# Side-chain swaps in a minibinder against an HTH-type transcriptional repressor

The target is an HTH-type transcriptional regulator, a repressor protein from Bacilli.

Target sequence: MQRTKLRKVRLEHHMTLEQVAKQIHVSTPFYWQIENGKRGLSYELAVKIANVFTMTPDDLFLDEINK

Starting minibinder: DDLAAPFEELSPADKSALARGYAREALKLMRRKGVSPREVRRVGRRLRRALRDPDRRLKNVLAVLVAYAPLIEDEDGPFTPETLRMMRAYVEKN

Predicted starting complex, target first:
Amino acid sequence: MQRTKLRKVRLEHHMTLEQVAKQIHVSTPFYWQIENGKRGLSYELAVKIANVFTMTPDDLFLDEINK
Amino acid sequence: DDLAAPFEELSPADKSALARGYAREALKLMRRKGVSPREVRRVGRRLRRALRDPDRRLKNVLAVLVAYAPLIEDEDGPFTPETLRMMRAYVEKN
């Protein structure tokens, strides 16, 4: 249940876990748990994460529903 | 084997940031649970020492956290039983 697309997009943007976490105002472990599928994702937080990468929540997270 | 992989695949920068983040989350949780200030300071000193070595920083921090699992384990948040098992696996393998 890892969010591998999320991880790939982050790495393509050359961003660290800490950089994403700071932009969405969560702790680094919190964001890491999201990326590894160990923490649920609210719609509000999905929007914030997608905005970091100039994407929509569907772009990043829709494939997880169909996995 | 797979339990350690999420930590092993991290870049050095990500390992360092995660180590610092988990150290802070652990102390915060201990305070919230009512752990005495004296014990919190003691664990804090061990975590600060663990953070000194940039090459072993994550392993050393996670080893401290596993040692203090009864004080931080929770069904929610950053220290679930599953997460502590992942930490233990990483420490044992590395």

All structures and effects described here are computational predictions, evaluated at the binding interface, rather than measurements.

## E9->P, Y22->W and P78->V

Predicted affinity is higher than for the starting binder, and this design becomes the incumbent, the basis for further swaps. Binder loop residue V78 lies against target P29, F30 and Q33 and hydrogen-bonds to Q33 through its backbone, whereas proline only grazed Q33 and R39. In helix 1, W22 covers target P29 and W32 as tyrosine did, while P9 gives up a salt bridge to target R7. The closer fit at 78 plausibly helps, although no swap is isolated.

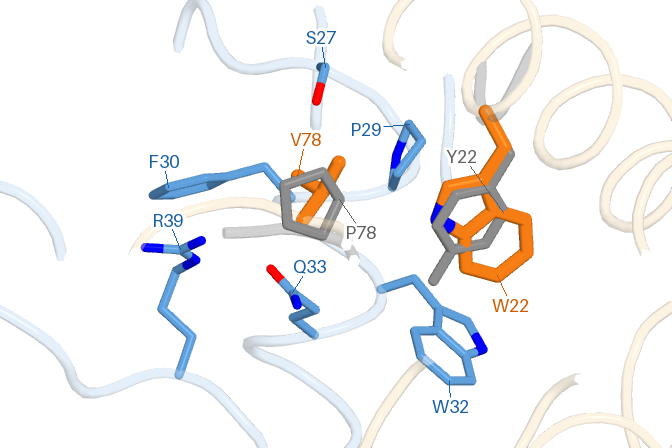
P78->V and Y22->W near target P29, F30, W32 and Q33, with old side chains gray, new ones orange and target residues blue. These views use one predicted model apiece and draw its polar contacts as dashes; the text goes by what most predictions agree on, which may be fewer bonds.

## T83->I

This single swap improves predicted binding and is carried forward. In binder helix 4, threonine hydrogen-bonded to target Q33; isoleucine instead rests against W32, Q33 and K38. Its larger nonpolar surface probably more than repays the lost bond.

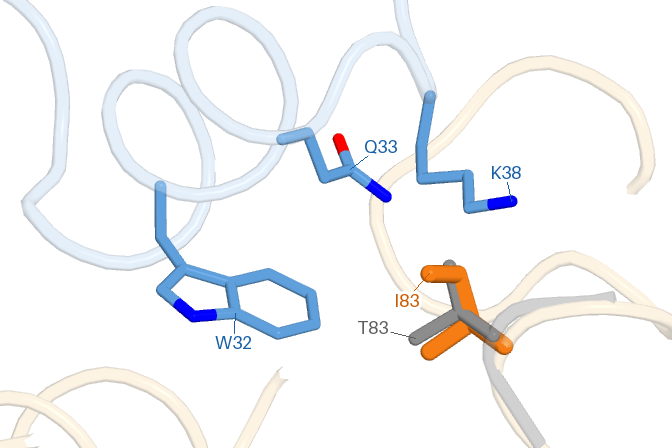
T83->I beside target W32, Q33 and K38.

## P9->E, D14->Q and D76->I

Predicted affinity is much lower, so the incumbent stands. Binder E9 regains the salt bridge to target R7 and hydrogen-bonds to Q2, and I76 makes a backbone hydrogen bond to target R39. In helix 1, however, Q14 loses aspartate's salt bridge to target R10 and its hydrogen bond to the L17 backbone. Binder A17, L18 and I83 also shed contacts, suggesting that D14 helps seat the whole interface.

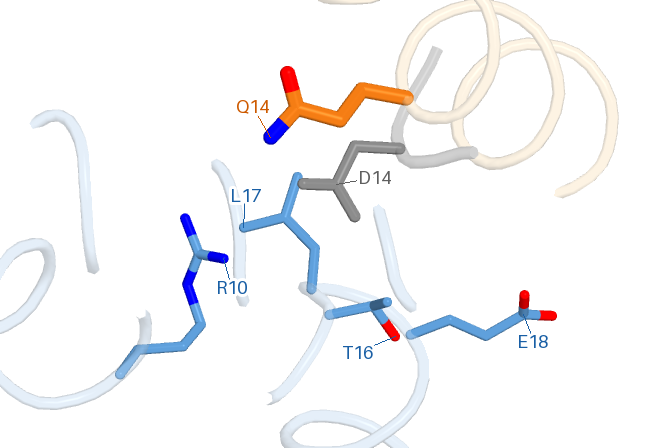
D14->Q among target R10, T16, L17 and E18.

## F7->A, A17->I and V78->A

Predicted binding is sharply reduced, and the design is dropped. No reliable bound arrangement emerges, so only the old contacts offer clues. The alanines strip away surface that met target W32 (binder F7) and P29 and Q33 (binder V78), while isoleucine may crowd target E18.

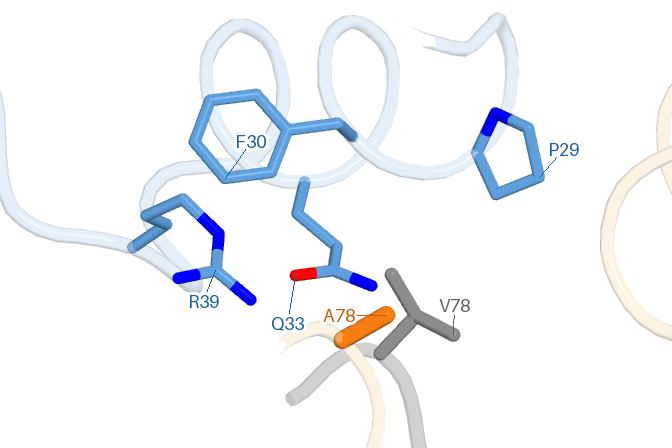
V78->A near target P29, F30, Q33 and R39.

## A13->E, L62->F and D74->E

With these swaps predicted affinity is higher, and the design takes over as incumbent. The longer E13 side chain in binder helix 1 reaches target T16, which alanine did not. Positions 62 and 74 remain out of regular contact, and the backbone hydrogen bond to target Q33 shifts from binder V78 to G77. E13 is the most direct explanation, but indirect effects cannot be excluded.

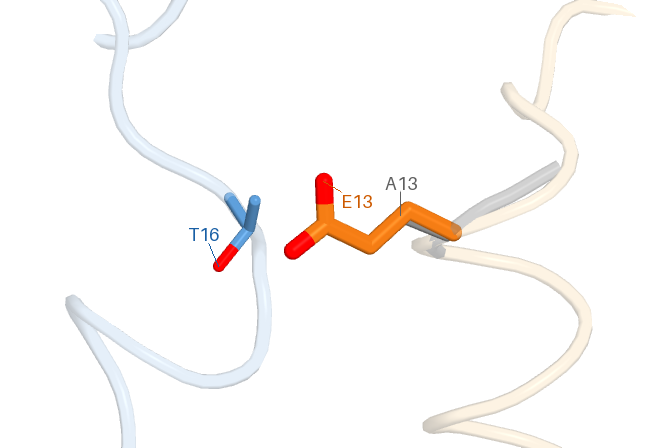
A13->E beside target T16.

## W22->F, E39->L and G44->A

Predicted binding is essentially unchanged, and the incumbent is retained. Binder F22 still meets target P29 but no longer W32, and binder L18 and V78 lose touch with target L17 and Q33, respectively. The helix 2 positions, 39 and 44, have no lasting target contact before or after. A smaller ring at 22 appears tolerable.

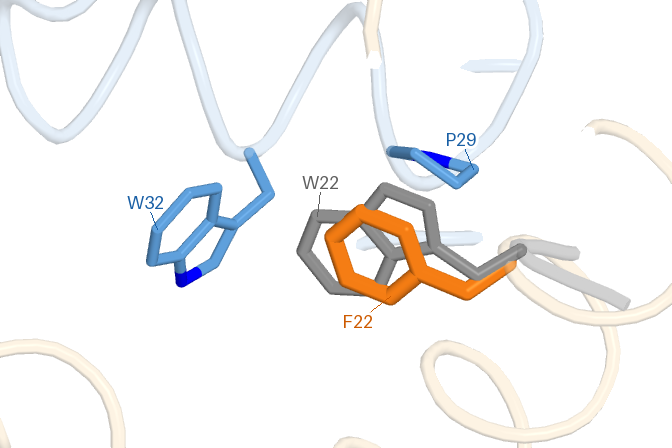
W22->F beside target P29 and W32.

## F7->W, D14->L and E82->Y

Predicted affinity is far lower, and the swaps are discarded. The binder cannot be placed with confidence. Neither leucine nor tyrosine can sustain the salt bridges that binder D14 and E82 made to target R10 and K38, and tryptophan at 7 may be too bulky beside target W32.

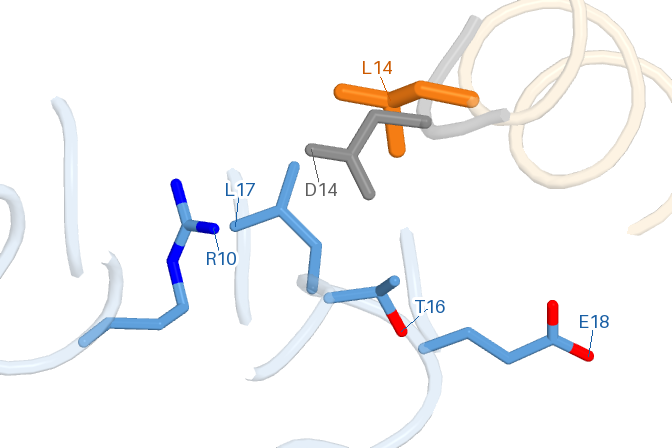
D14->L near target R10, T16, L17 and E18.

## E13->D, D14->Y and E25->Q

The incumbent stays, as predicted binding is greatly reduced. The modelled complex is too uncertain to interpret. Within binder helix 1, the swaps shorten the side chain touching target T16, replace the acidic partner of target R10 with a large ring, and remove the charge beside target S27. Given the result with Q14, losing aspartate is a likely contributor.

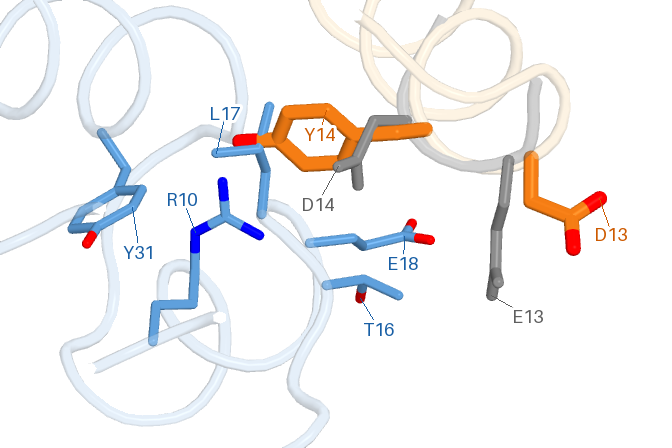
D14->Y and E13->D, laid onto the incumbent's pose, near target R10, T16, L17 and E18.

## I83->Q

This swap leaves predicted binding about the same and is not adopted. Binder Q83 trades isoleucine's contacts with target W32 and K38 for a hydrogen bond to Q33, whose backbone partner in the binder reverts from G77 to V78. Position 83 therefore need not be hydrophobic. Threonine made a similar bond yet trailed isoleucine, so side-chain reach may matter.

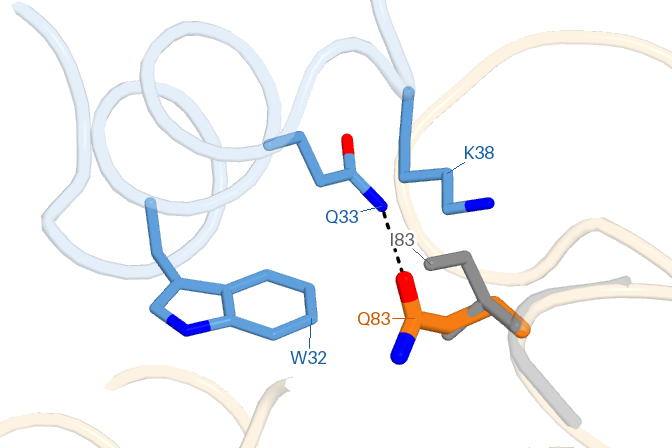
I83->Q beside target W32, Q33 and K38.

## L10->V, R20->F and I83->M

Predicted affinity is lower, and the design is set aside. Binder F20 forfeits arginine's salt bridge to target E18, a plausible cause. M83 preserves the contacts with target W32 and K38, and V10, like leucine, only brushes target L17 and W32. Elsewhere, binder V78 gains a backbone bond to target Q33 but stops nestling against P29 and Q33, and binder M86 leaves W32.

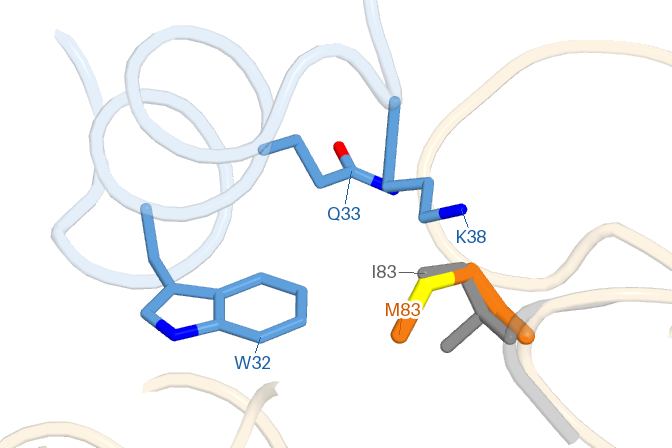
I83->M beside target W32, Q33 and K38.

## E13->L, A17->G and E25->Q

Predicted binding is strongly reduced, leaving the incumbent in place. No dependable binding mode is found. The swaps remove the binder's negative charges near target T16 and S27 and the methyl group against target E18; glycine may also destabilize helix 1. Which loss matters most is unresolved.

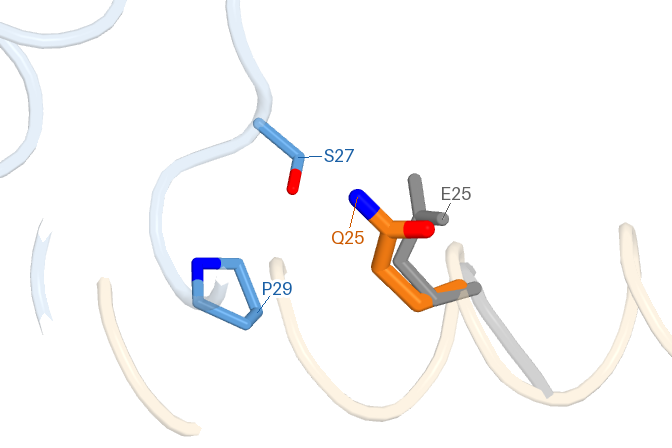
E25->Q, laid onto the incumbent's pose, near target S27 and P29.

## F7->R, L18->Q and G21->D

Here predicted affinity is much lower, and nothing is kept. The binder's position is again uncertain. Binder L18 sat among target L17, T28, P29 and W32, with F7 also against W32, and polar replacements probably suit this largely hydrophobic patch poorly. Aspartate at 21 adds bulk and charge where glycine skimmed target P29.

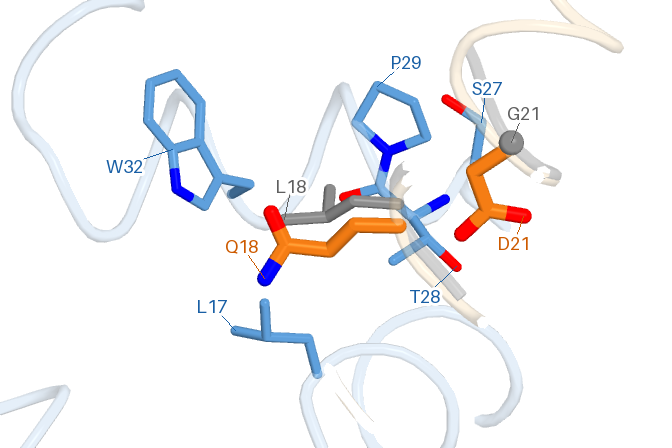
L18->Q and G21->D, laid onto the incumbent's pose, near target L17, T28, P29 and W32.

## L47->F, V78->I and I83->M

Predicted binding is effectively unchanged, so the incumbent remains. Binder I78 lies against target P29 and F30 and bonds to Q33 through its backbone. M83 retains target W32 and K38, although binder M86 loses W32, and position 47 in helix 2 stays uninvolved. These conservative swaps seem acceptable, making methionine a less likely cause of the decline with L10->V and R20->F.

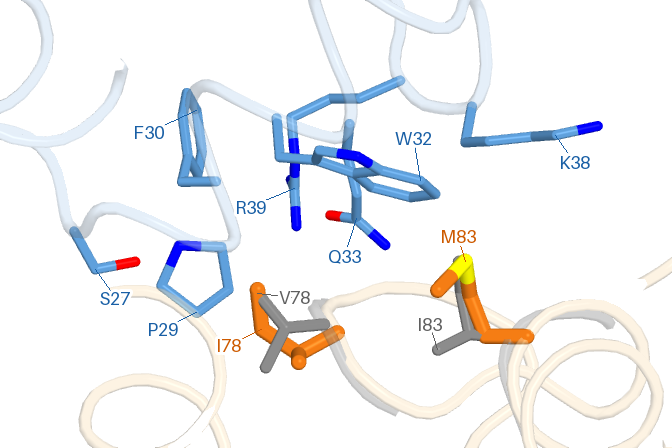
V78->I and I83->M near target P29, F30, W32, Q33 and K38.

## F7->I, E25->T and E82->G

The design is not retained, because predicted affinity is far lower. Binder I7 still meets target W32, but T25 makes only glancing contact with target S27 and P29. G82 abandons the salt bridge to target K38 and may loosen helix 4. Binder M86 also loses K38, and V78 keeps only a newly formed backbone bond to target Q33, suggesting that this flank lifts away.

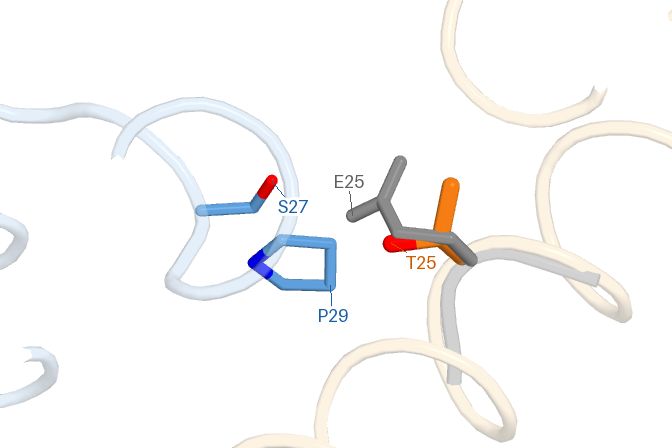
E25->T beside target S27 and P29.

## F7->Q, L18->M and V78->L

Predicted binding is greatly reduced, and the incumbent holds. Binder Q7 leaves target W32 for Q2, M18 no longer reaches target P29, and W22 also loses W32. Binder G77 loses its bond to target Q33, and E82 sits less closely against K38. Since L78 makes the same contacts as the tolerated I78, thinner coverage of W32 and P29 is the likelier explanation.

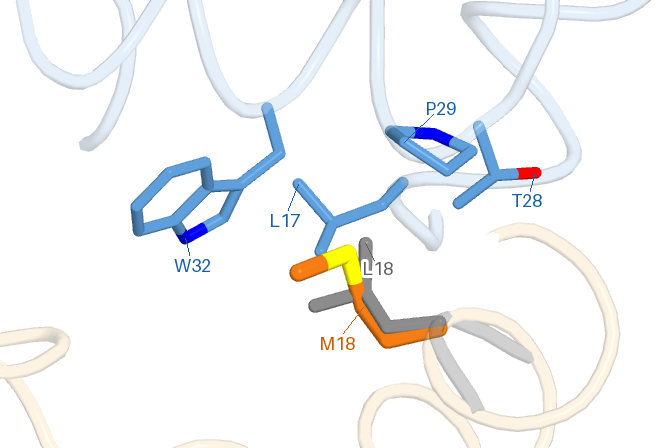
L18->M among target L17, T28, P29 and W32.

## P9->E, D14->R and G21->W

Predicted affinity is much lower, and these swaps are rejected. The prediction yields no trustworthy complex. Binder R14 would put a positive charge beside target R10, and tryptophan at 21 may collide with target P29. Any renewed pairing of binder E9 with target R7 does not compensate.

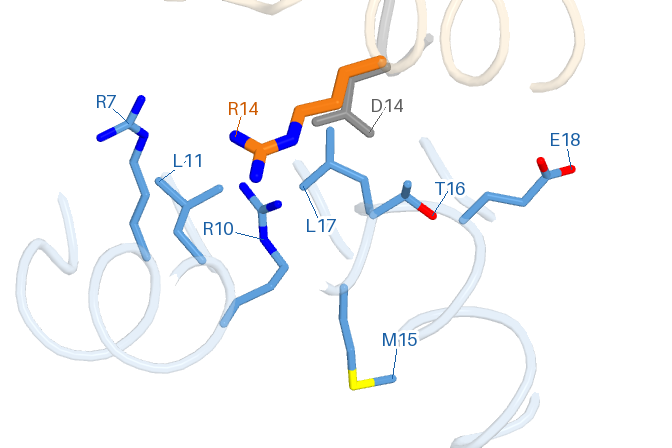
D14->R, laid onto the incumbent's pose, near target R10, T16 and L17.

## The resulting design and what the target favors

The best design carries E9->P, A13->E, Y22->W, L62->F, D74->E, P78->V and T83->I. Its predicted affinity is much higher than at the start, and its interface is modelled with confidence.

Final sequence: DDLAAPFEPLSPEDKSALARGWAREALKLMRRKGVSPREVRRVGRRLRRALRDPDRRLKNVFAVLVAYAPLIEEEDGVFTPEILRMMRAYVEKN

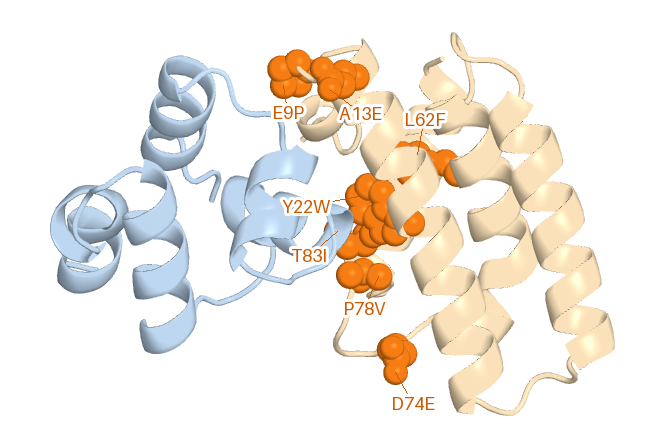
The final complex, with the target pale blue, the binder pale orange and side chains that differ from the start as orange spheres.

The predictions favor a nonpolar cover over target P29 and W32, built from binder P6, F7, L18, an aromatic residue at 22, valine or isoleucine at 78, and M86. Isoleucine at 83 is preferred to threonine, with glutamine and methionine apparently comparable. Around this core, they favor binder D14, R20 and E82 opposite target R10, E18 and K38, glutamates at 13 and 25 beside target T16 and S27, and backbone hydrogen bonding from the 77–78 loop to target Q33. The salt bridge to target R7 appears dispensable.

The predictions argue against replacing binder F7, D14, L18 or E25, removing the charge at 20 or 82, or altering the small A17 and G21. Each of these changes accompanies reduced predicted binding, but always alongside other swaps, so their individual importance remains an inference.